Changing an antibody against GroES, mutant by mutant

The target is the co-chaperonin GroES from Candidatus Zambryskibacteria.

Target sequence: MKKIIPIGERVLVRPFTEEDLKSKKASSGIILPDSVSKEKSAQGKVLSVGETKKVKVGDTVVFSKYSYDEIEMDGEELYLIKEENILAIIK

Starting antibody Fv, numbered sequentially along each chain: VH: QVQLQQPGAELVKPGASVKLSCKASGYTSSFSLFHWVKQRPGHGLEWIGEIILVFGNTNYNEKIQKKATLTADKSSSTAFMQLSSLTSEDSAVYYCAREAGFSYLDVWGAGTTVTVSS VL: DILLTQSPAILSVSPGERVSFSCRASQSVIFFLHWYQQRTNGSPRLLIKYATDLQSGIPSRFSGSGSGTDFTLSINSVESEDIANYYCQQGLIRLWTFGSGTKLEIK

Backbone model:
Amino acid sequence: MKKIIPIGERVLVRPFTEEDLKSKKASSGIILPDSVSKEKSAQGKVLSVGETKKVKVGDTVVFSKYSYDEIEMDGEELYLIKEENILAIIK
Amino acid sequence: QVQLQQPGAELVKPGASVKLSCKASGYTSSFSLFHWVKQRPGHGLEWIGEIILVFGNTNYNEKIQKKATLTADKSSSTAFMQLSSLTSEDSAVYYCAREAGFSYLDVWGAGTTVTVSS
Amino acid sequence: DILLTQSPAILSVSPGERVSFSCRASQSVIFFLHWYQQRTNGSPRLLIKYATDLQSGIPSRFSGSGSGTDFTLSINSVESEDIANYYCQQGLIRLWTFGSGTKLEIK
Repeated sequence: MKKIIPIGERVLVRPFTEEDLKSKKASSGIILPDSVSKEKSAQGKVLSVGETKKVKVGDTVVFSKYSYDEIEMDGEELYLIKEENILAIIK
Repeated sequence: QVQLQQPGAELVKPGASVKLSCKASGYTSSFSLFHWVKQRPGHGLEWIGEIILVFGNTNYNEKIQKKATLTADKSSSTAFMQLSSLTSEDSAVYYCAREAGFSYLDVWGAGTTVTVSS
Repeated sequence: DILLTQSPAILSVSPGERVSFSCRASQSVIFFLHWYQQRTNGSPRLLIKYATDLQSGIPSRFSGSGSGTDFTLSINSVESEDIANYYCQQGLIRLWTFGSGTKLEIK
């Protein structure tokens, strides 16, 4: 079984798809609305972590759309994100 | 379409281990998260942990991590949970379930009843 | 950890009545609250996802409402096949949790 282990203070994230969010508009949810960030942020689930200080596996995080690297495996996209570019942990 | 097949029952002695299987059929997704949920008789549902079938990455409920070890075999589309050092408190039905969207479980196996008795 | 408190523990109703199930979270889960039905000797079945969204294949007599900390599952006209335990589950916060359940009985 292959595992992806982020190096340094990086996290591996499965992003929320637009299909996950279609039924919920910013006015009805607490996920950061576009009017606050103007499409500069996204959300996702943390699948794996490197040497992070605050972010843990299983967390739901908000991150900058412009600060991740993409990994494609089996036709699916995952994001590698430095912890410093994680804007919030939804608690 | 997607179905999760679990064996119906396992009878084990105290102190032993058991490895439970959950075979997905009709499944094609690379990012499927499979979850394990425990239900003791007369009790509610308790989340054990999750595994990404393709990558093997896991996340556990810290209270029971020492009991359960999650593994997967991508080639057979099968998730496994090994429970070790069993006691009577581990007698329960153990469900596997598939996560869809974010955070909900849309397909459930029929569960495996584990009975720990001397 | 988020505690999900379901009340009452048992609901006893007559066929055709409207019934409501309560789930209260110890802190906000936004809309990441899902409802499941479990019949005797059965596995859980997803009814409502994201607090309000009816799962495909679930009868329209089921509905969900609420957000944040207070959530309600409703059946507008109970049928005999609805006899079951009902559980809420939150998936926002690490360490997913389930409510303690509400048993629906027919008088």

Every structure and binding effect described here is predicted rather than measured.

The first mutant combines heavy N59F and light Q27E. Heavy N59 grazes target V57 and G58, and light Q27 just reaches target K91. The predicted effect is reduced binding, so the starting design remains the current lead. The mutant has no reliable pose, leaving it unclear whether the added ring or the added charge is responsible.

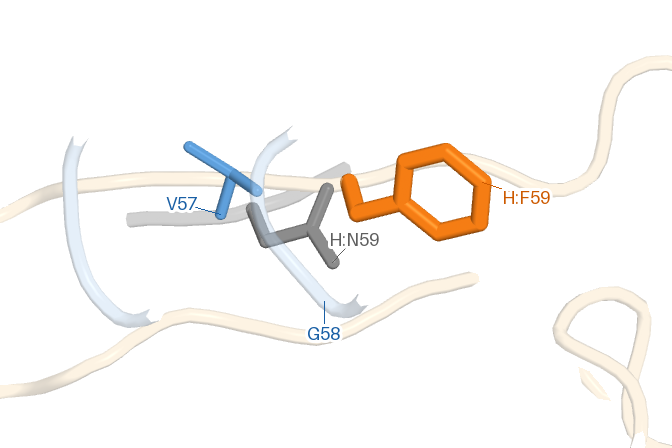
Heavy N59F beside target V57 and G58, with the old side chain gray, the new one orange and target residues blue. Dashes in these pictures mark polar contacts in a single prediction; only those that persist from model to model count as bonds in the text.

Light I93T changes a CDR-L3 isoleucine that rests against target I90 and K91. When it is introduced, the predicted verdict is a large improvement, and this mutant becomes the current lead. The threonine keeps K91 and lets go of I90, while light I30 picks up target I31. A smaller, more polar residue may sit more comfortably by the target's charged C-terminus, though the contacts alone don't explain so large a gain.

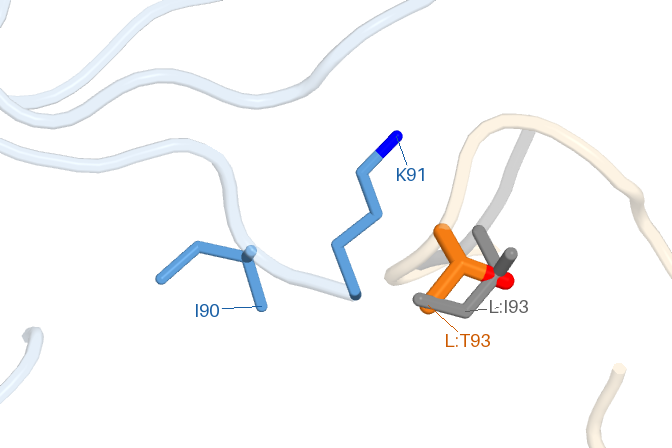
Light I93T with target I90 and K91.

Next door, light R94L replaces an arginine that lies along target K56, G58 and D59 and hydrogen bonds to the backbone of V57, with its positive charge close to that of K56. This mutant shows far weaker predicted binding and is dropped. The model cannot place it with confidence. Leucine removes the repulsion but cannot supply the side-chain hydrogen bond or the reach, which probably matter more.

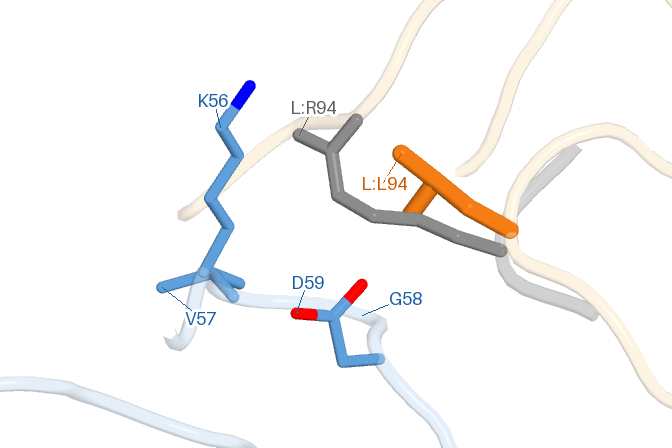
Light R94L with target K56, V57, G58 and D59.

Heavy A100K and S103G alter two CDR-H3 residues with no steady hold on the target. The mutant is predicted to bind less well than the current lead. Heavy K100 gains a backbone hydrogen bond to target R14, heavy F31 reaches R14 and L47, and heavy G103 stays out of contact. These additions don't explain the decline, and neither change can be singled out.

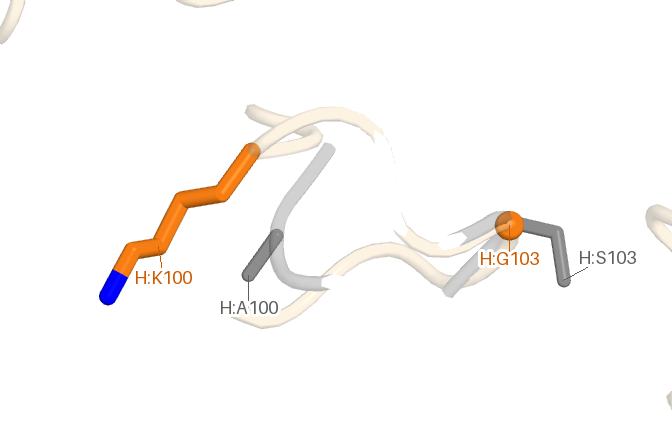
Heavy A100K and S103G, with the old binder laid onto the new pose and no target residue close enough to draw.

Heavy I52V trims a CDR-H2 residue that sits on target L47. Modelling suggests essentially unchanged binding, and the current lead stays. Valine still covers L47, now joined by heavy F31, while light I30 loses target I31. Isoleucine's extra carbon appears dispensable.

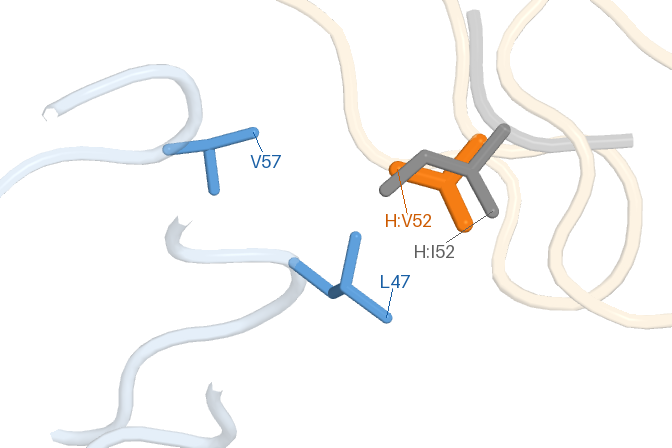
Heavy I52V with target L47 and V57.

The next mutant carries heavy E50D, light L92T and light R94Q. Heavy E50 forms a salt bridge with target K45. Light L92 rests on target I90 and bonds through its backbone to T60, and light R94 runs along target K56 to D59. With these changes, predicted binding comes out far weaker, and no dependable pose emerges. Losing the arginine could be enough, given light R94L, but the other two changes may contribute.

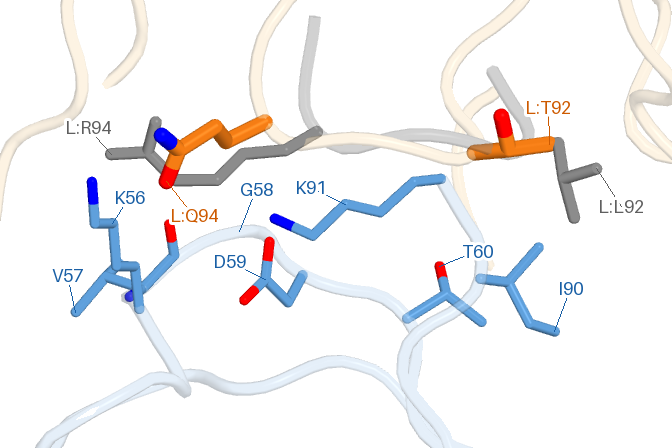
Light R94Q and L92T with target K56 to T60, I90 and K91.

Heavy S30Y, heavy L33W and light T93Y all install aromatic rings. Heavy S30 hydrogen bonds to target D74, heavy L33 leans on target K45, and light T93 meets target K91. The predicted effect is a large drop in binding. Heavy Y30 touches D74 without the hydrogen bond, heavy W33 spreads onto target L47 and V57, and light Y93 reaches I90, while heavy V54 loses target M1. Crowding is a plausible cause, though no one ring can be blamed.

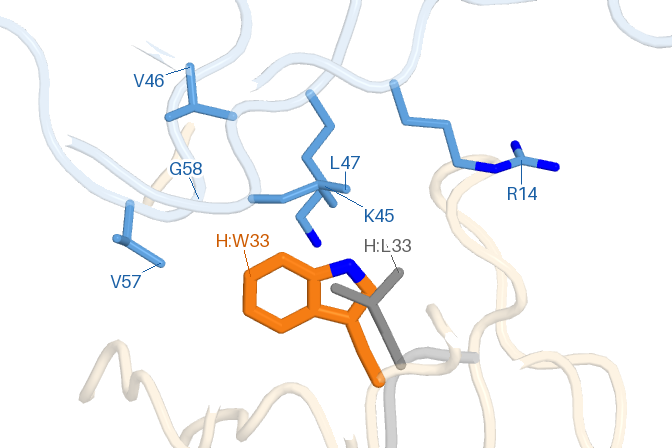
Heavy L33W with target R14, K45, L47 and V57.

Heavy G101Y adds a side chain where the backbone hydrogen bonds to target R14. If it goes in, the predicted verdict is no real change, so the current lead keeps its glycine. The tyrosine lies against target T17 and the bond to R14 disappears, which may be an even trade.

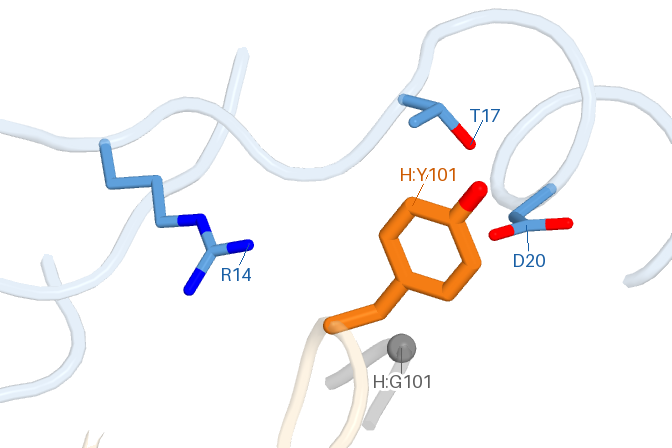
Heavy G101Y with target R14, T17 and D20.

Heavy L33I and I52V reshape the residues resting on target K45 and L47, respectively. The pair shows about the same predicted binding and is not kept. Heavy I33 holds K45, heavy V52 only brushes L47, and heavy E99 gains a salt bridge to target R14. This patch seems to accept modest swaps among aliphatic side chains.

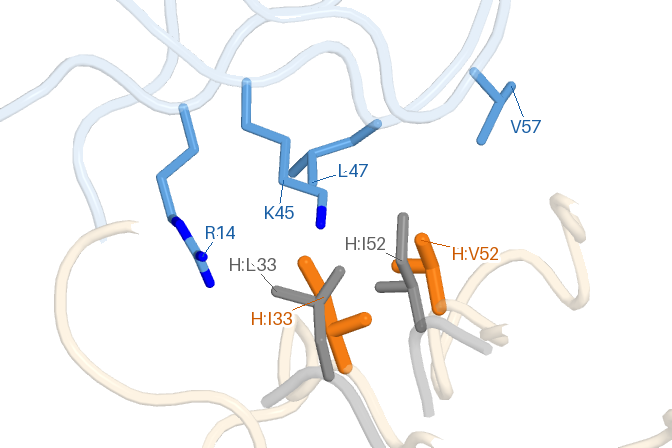
Heavy L33I and I52V with target R14, K45, L47 and V57.

Heavy F31I comes with heavy A100K. The CDR-H1 phenylalanine covers target M73, E76 and L78, while the alanine has no lasting contact. This mutant is predicted to bind more tightly, and both changes enter the current lead. Heavy I31 covers the same residues, heavy K100 makes no steady contact, and heavy S30 adds a backbone hydrogen bond to target D74. A more compact hydrophobe may let the loop settle closer, but neither change is tested alone.

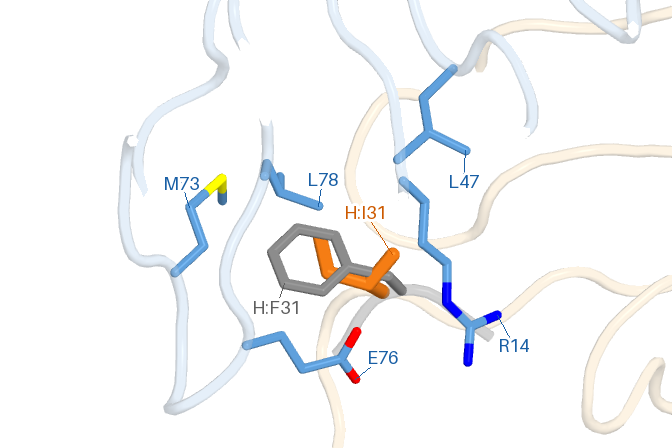
Heavy F31I with target M73, E76 and L78.

Heavy G101E, light F31D and light R94I follow. Heavy G101 now only skims target R14 and D20, light F31 lies on target L21, K24 and S28, and light R94 still follows target K56 to D59. Modelling suggests much poorer binding, with no trustworthy pose. The new acids may be poorly suited to their surroundings, but the arginine's removal is again a likely cause.

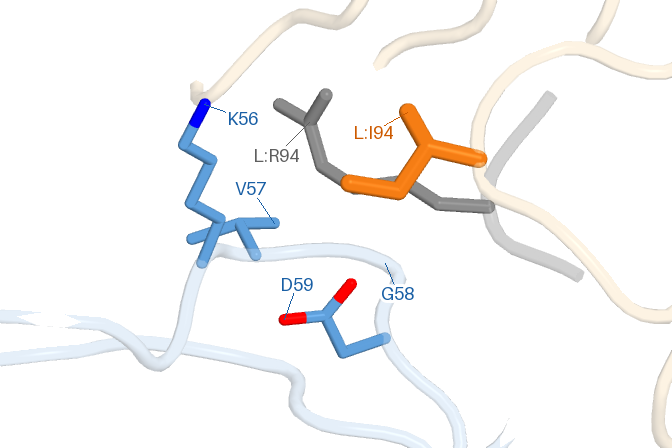
Light R94I with target K56, V57, G58 and D59.

Heavy E50W and F55D both change CDR-H2. Heavy E50 pairs with target K45, and heavy F55 sits among target K3, L12, L47 and M73, bonding to K3 through its backbone. With both changes, predicted binding comes out about equal, and the current lead stands. Heavy W50 gives up the salt bridge to lie on target V57 and G58, and heavy D55 touches only K3. The new packing may offset the losses, as may light R94 no longer having its charge near target K56.

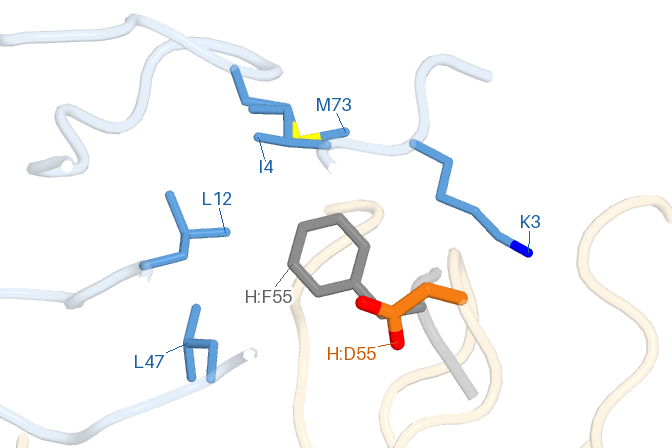
Heavy F55D with target K3, I4, L12, L47 and M73.

Heavy E99Q and light L92F replace a glutamate salt-bridged to target K45 and a leucine that meets target I90 and T60. The predicted effect is reduced binding. Heavy Q99 keeps a hydrogen bond to K45, light F92 makes the same contacts as the leucine, and light I30 loses target I31. Neutralizing the acid is a reasonable suspect, although the bulkier ring could also be responsible.

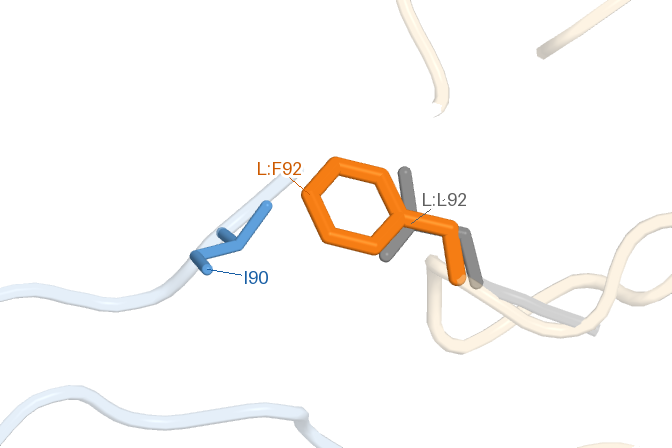
Light L92F with target I90.

The next mutant joins heavy I52V, heavy N57T and light I30S. Heavy I52 sits on target L47. Heavy N57 hydrogen bonds to that residue's backbone and to target S48 while touching V57, and light I30 rests on target I31. If all three are introduced, the predicted verdict is improvement, and they join the current lead.

Heavy V52 stays on L47, and heavy T57 keeps the bond to its backbone while packing against S48 and V57. Light S30 barely reaches target I30. Heavy L33 gains L47, and heavy N59 settles onto target V57 and G58, suggesting a snugger fit. Since heavy I52V alone was neutral in an earlier lead, the gain probably comes from the other changes or the combination.

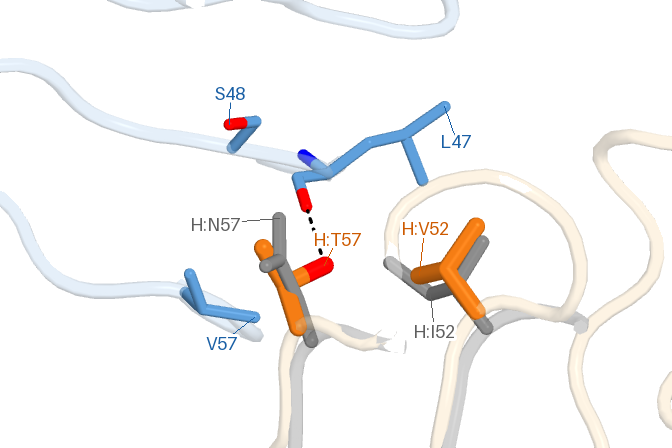
Heavy N57T and I52V with target L47, S48 and V57.

Heavy S103G is now combined with light F31I and D53T. The serine has no steady contact, light F31 lies on target L21 and K24, and light D53 has a hydrogen bond to target S23 and a salt bridge to K24. The mutant shows unchanged predicted binding and is set aside. Light I31 keeps only K24, while light T53 hydrogen bonds to it and touches target D20. Heavy G103 remains out of contact, but its loop gains target R14 and E18 as heavy F102 leaves K45. The gains and losses appear to balance.

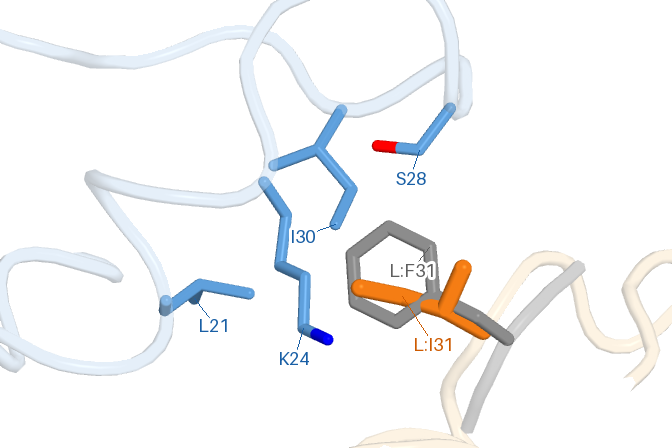
Light F31I with target L21, K24, S28 and I30.

Heavy S32L and light T52D change a serine with no stable contact and a threonine hydrogen bonded to target K24. This mutant is predicted to bind about as well as the current lead, which stays. The leucine finds no partner. Light D52 forms a salt bridge to K24 as light D53 loses its own, so the charge pair seems simply to move.

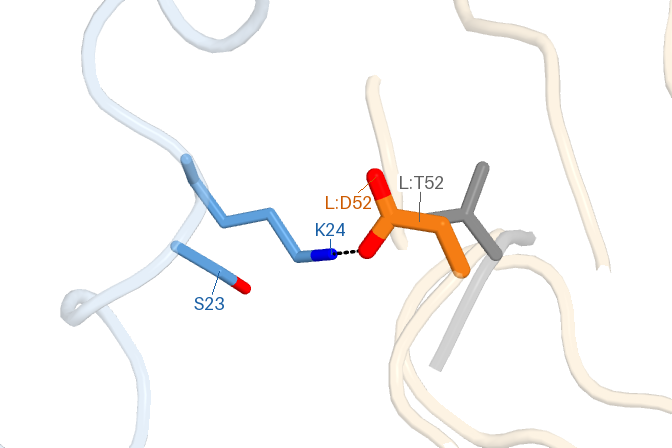
Light T52D with target S23 and K24.

Heavy F102R, light F32Y and light L92M come together. Heavy F102 touches target F16, K45 and T60, light F32 touches target F16 and I31, and light L92 meets target I90 and T60. Modelling suggests similar binding, and none is carried forward. Heavy R102 rests on target F16 and D20 and hydrogen bonds to Q43, light Y32 bonds to the D20 backbone, and light M92 keeps only I90. Several light-chain residues pick up target K22, so new polar contacts may make up for lost packing.

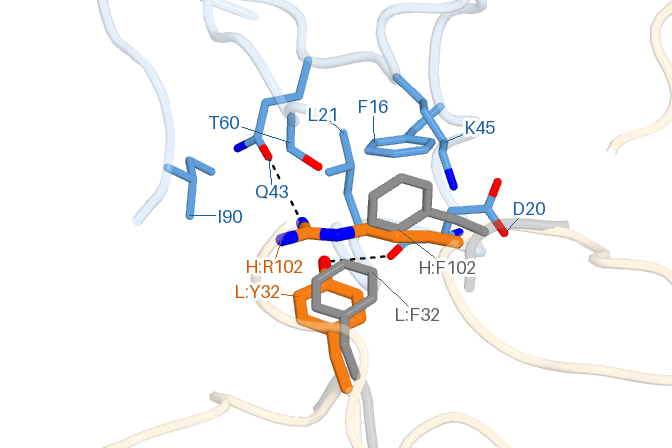
Heavy F102R and light F32Y with target F16, D20, Q43, K45 and T60.

Heavy L33I and light T52D pair up, changing the leucine on target K45 and L47 and the threonine bonded to target K24. With these, predicted binding comes out level with the current lead. Heavy I33 preserves the leucine's contacts. Light D52 again takes K24 from light D53, which also loses target S23, suggesting that a second acid only competes with the first.

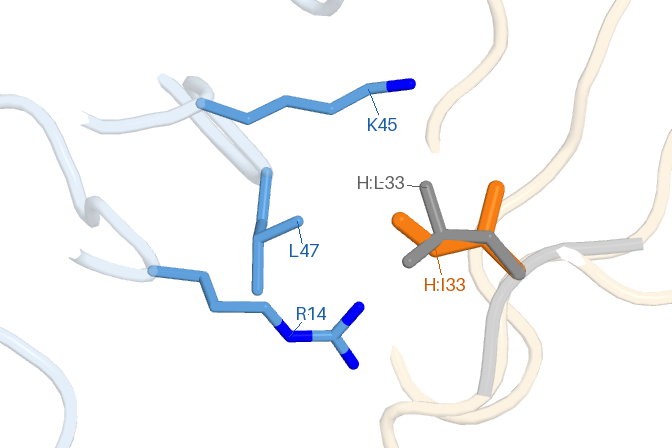
Heavy L33I with target R14, K45 and L47.

The best design overall carries heavy F31I, I52V, N57T and A100K with light I30S and I93T. It has a confidently modelled interface and is predicted to bind far better than the start.

Final sequence: VH: QVQLQQPGAELVKPGASVKLSCKASGYTSSISLFHWVKQRPGHGLEWIGEIVLVFGTTNYNEKIQKKATLTADKSSSTAFMQLSSLTSEDSAVYYCAREKGFSYLDVWGAGTTVTVSS VL: DILLTQSPAILSVSPGERVSFSCRASQSVSFFLHWYQQRTNGSPRLLIKYATDLQSGIPSRFSGSGSGTDFTLSINSVESEDIANYYCQQGLTRLWTFGSGTKLEIK

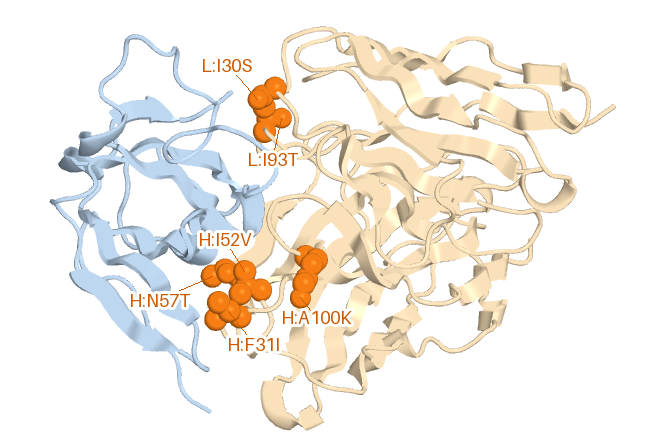
The final complex, with the target pale blue, the binder pale orange and side chains that differ from the start as orange spheres.

For this target, the predictions favor a small polar residue at light 93, beside target K91, and arginine at light 94, along target K56 to D59. Threonine at 93 gives the one large predicted gain from a single change, and every mutant lacking the arginine fares far worse despite shedding a like charge.

On the heavy chain, they favor compact hydrophobes at 31, against target M73 and L78, and at 33 and 52, around target L47. Serine at heavy 30 bonds to target D74, threonine at heavy 57 bonds to the L47 backbone, and glutamate at heavy 99 pairs with target R14 and K45, though support for these comes from combined changes. Heavy E50 also pairs with K45, and aromatics at heavy 55, heavy 102 and light 32 cover hydrophobic patches, but these positions tolerate some paired or grouped replacements. One acid, at light 53, seems enough for target K24.

The predictions argue against replacing light R94, adding large rings together at heavy 30, heavy 33 and light 93, or neutralizing heavy E99 while enlarging light 92. Extra contacts alone are no guarantee of better predicted binding.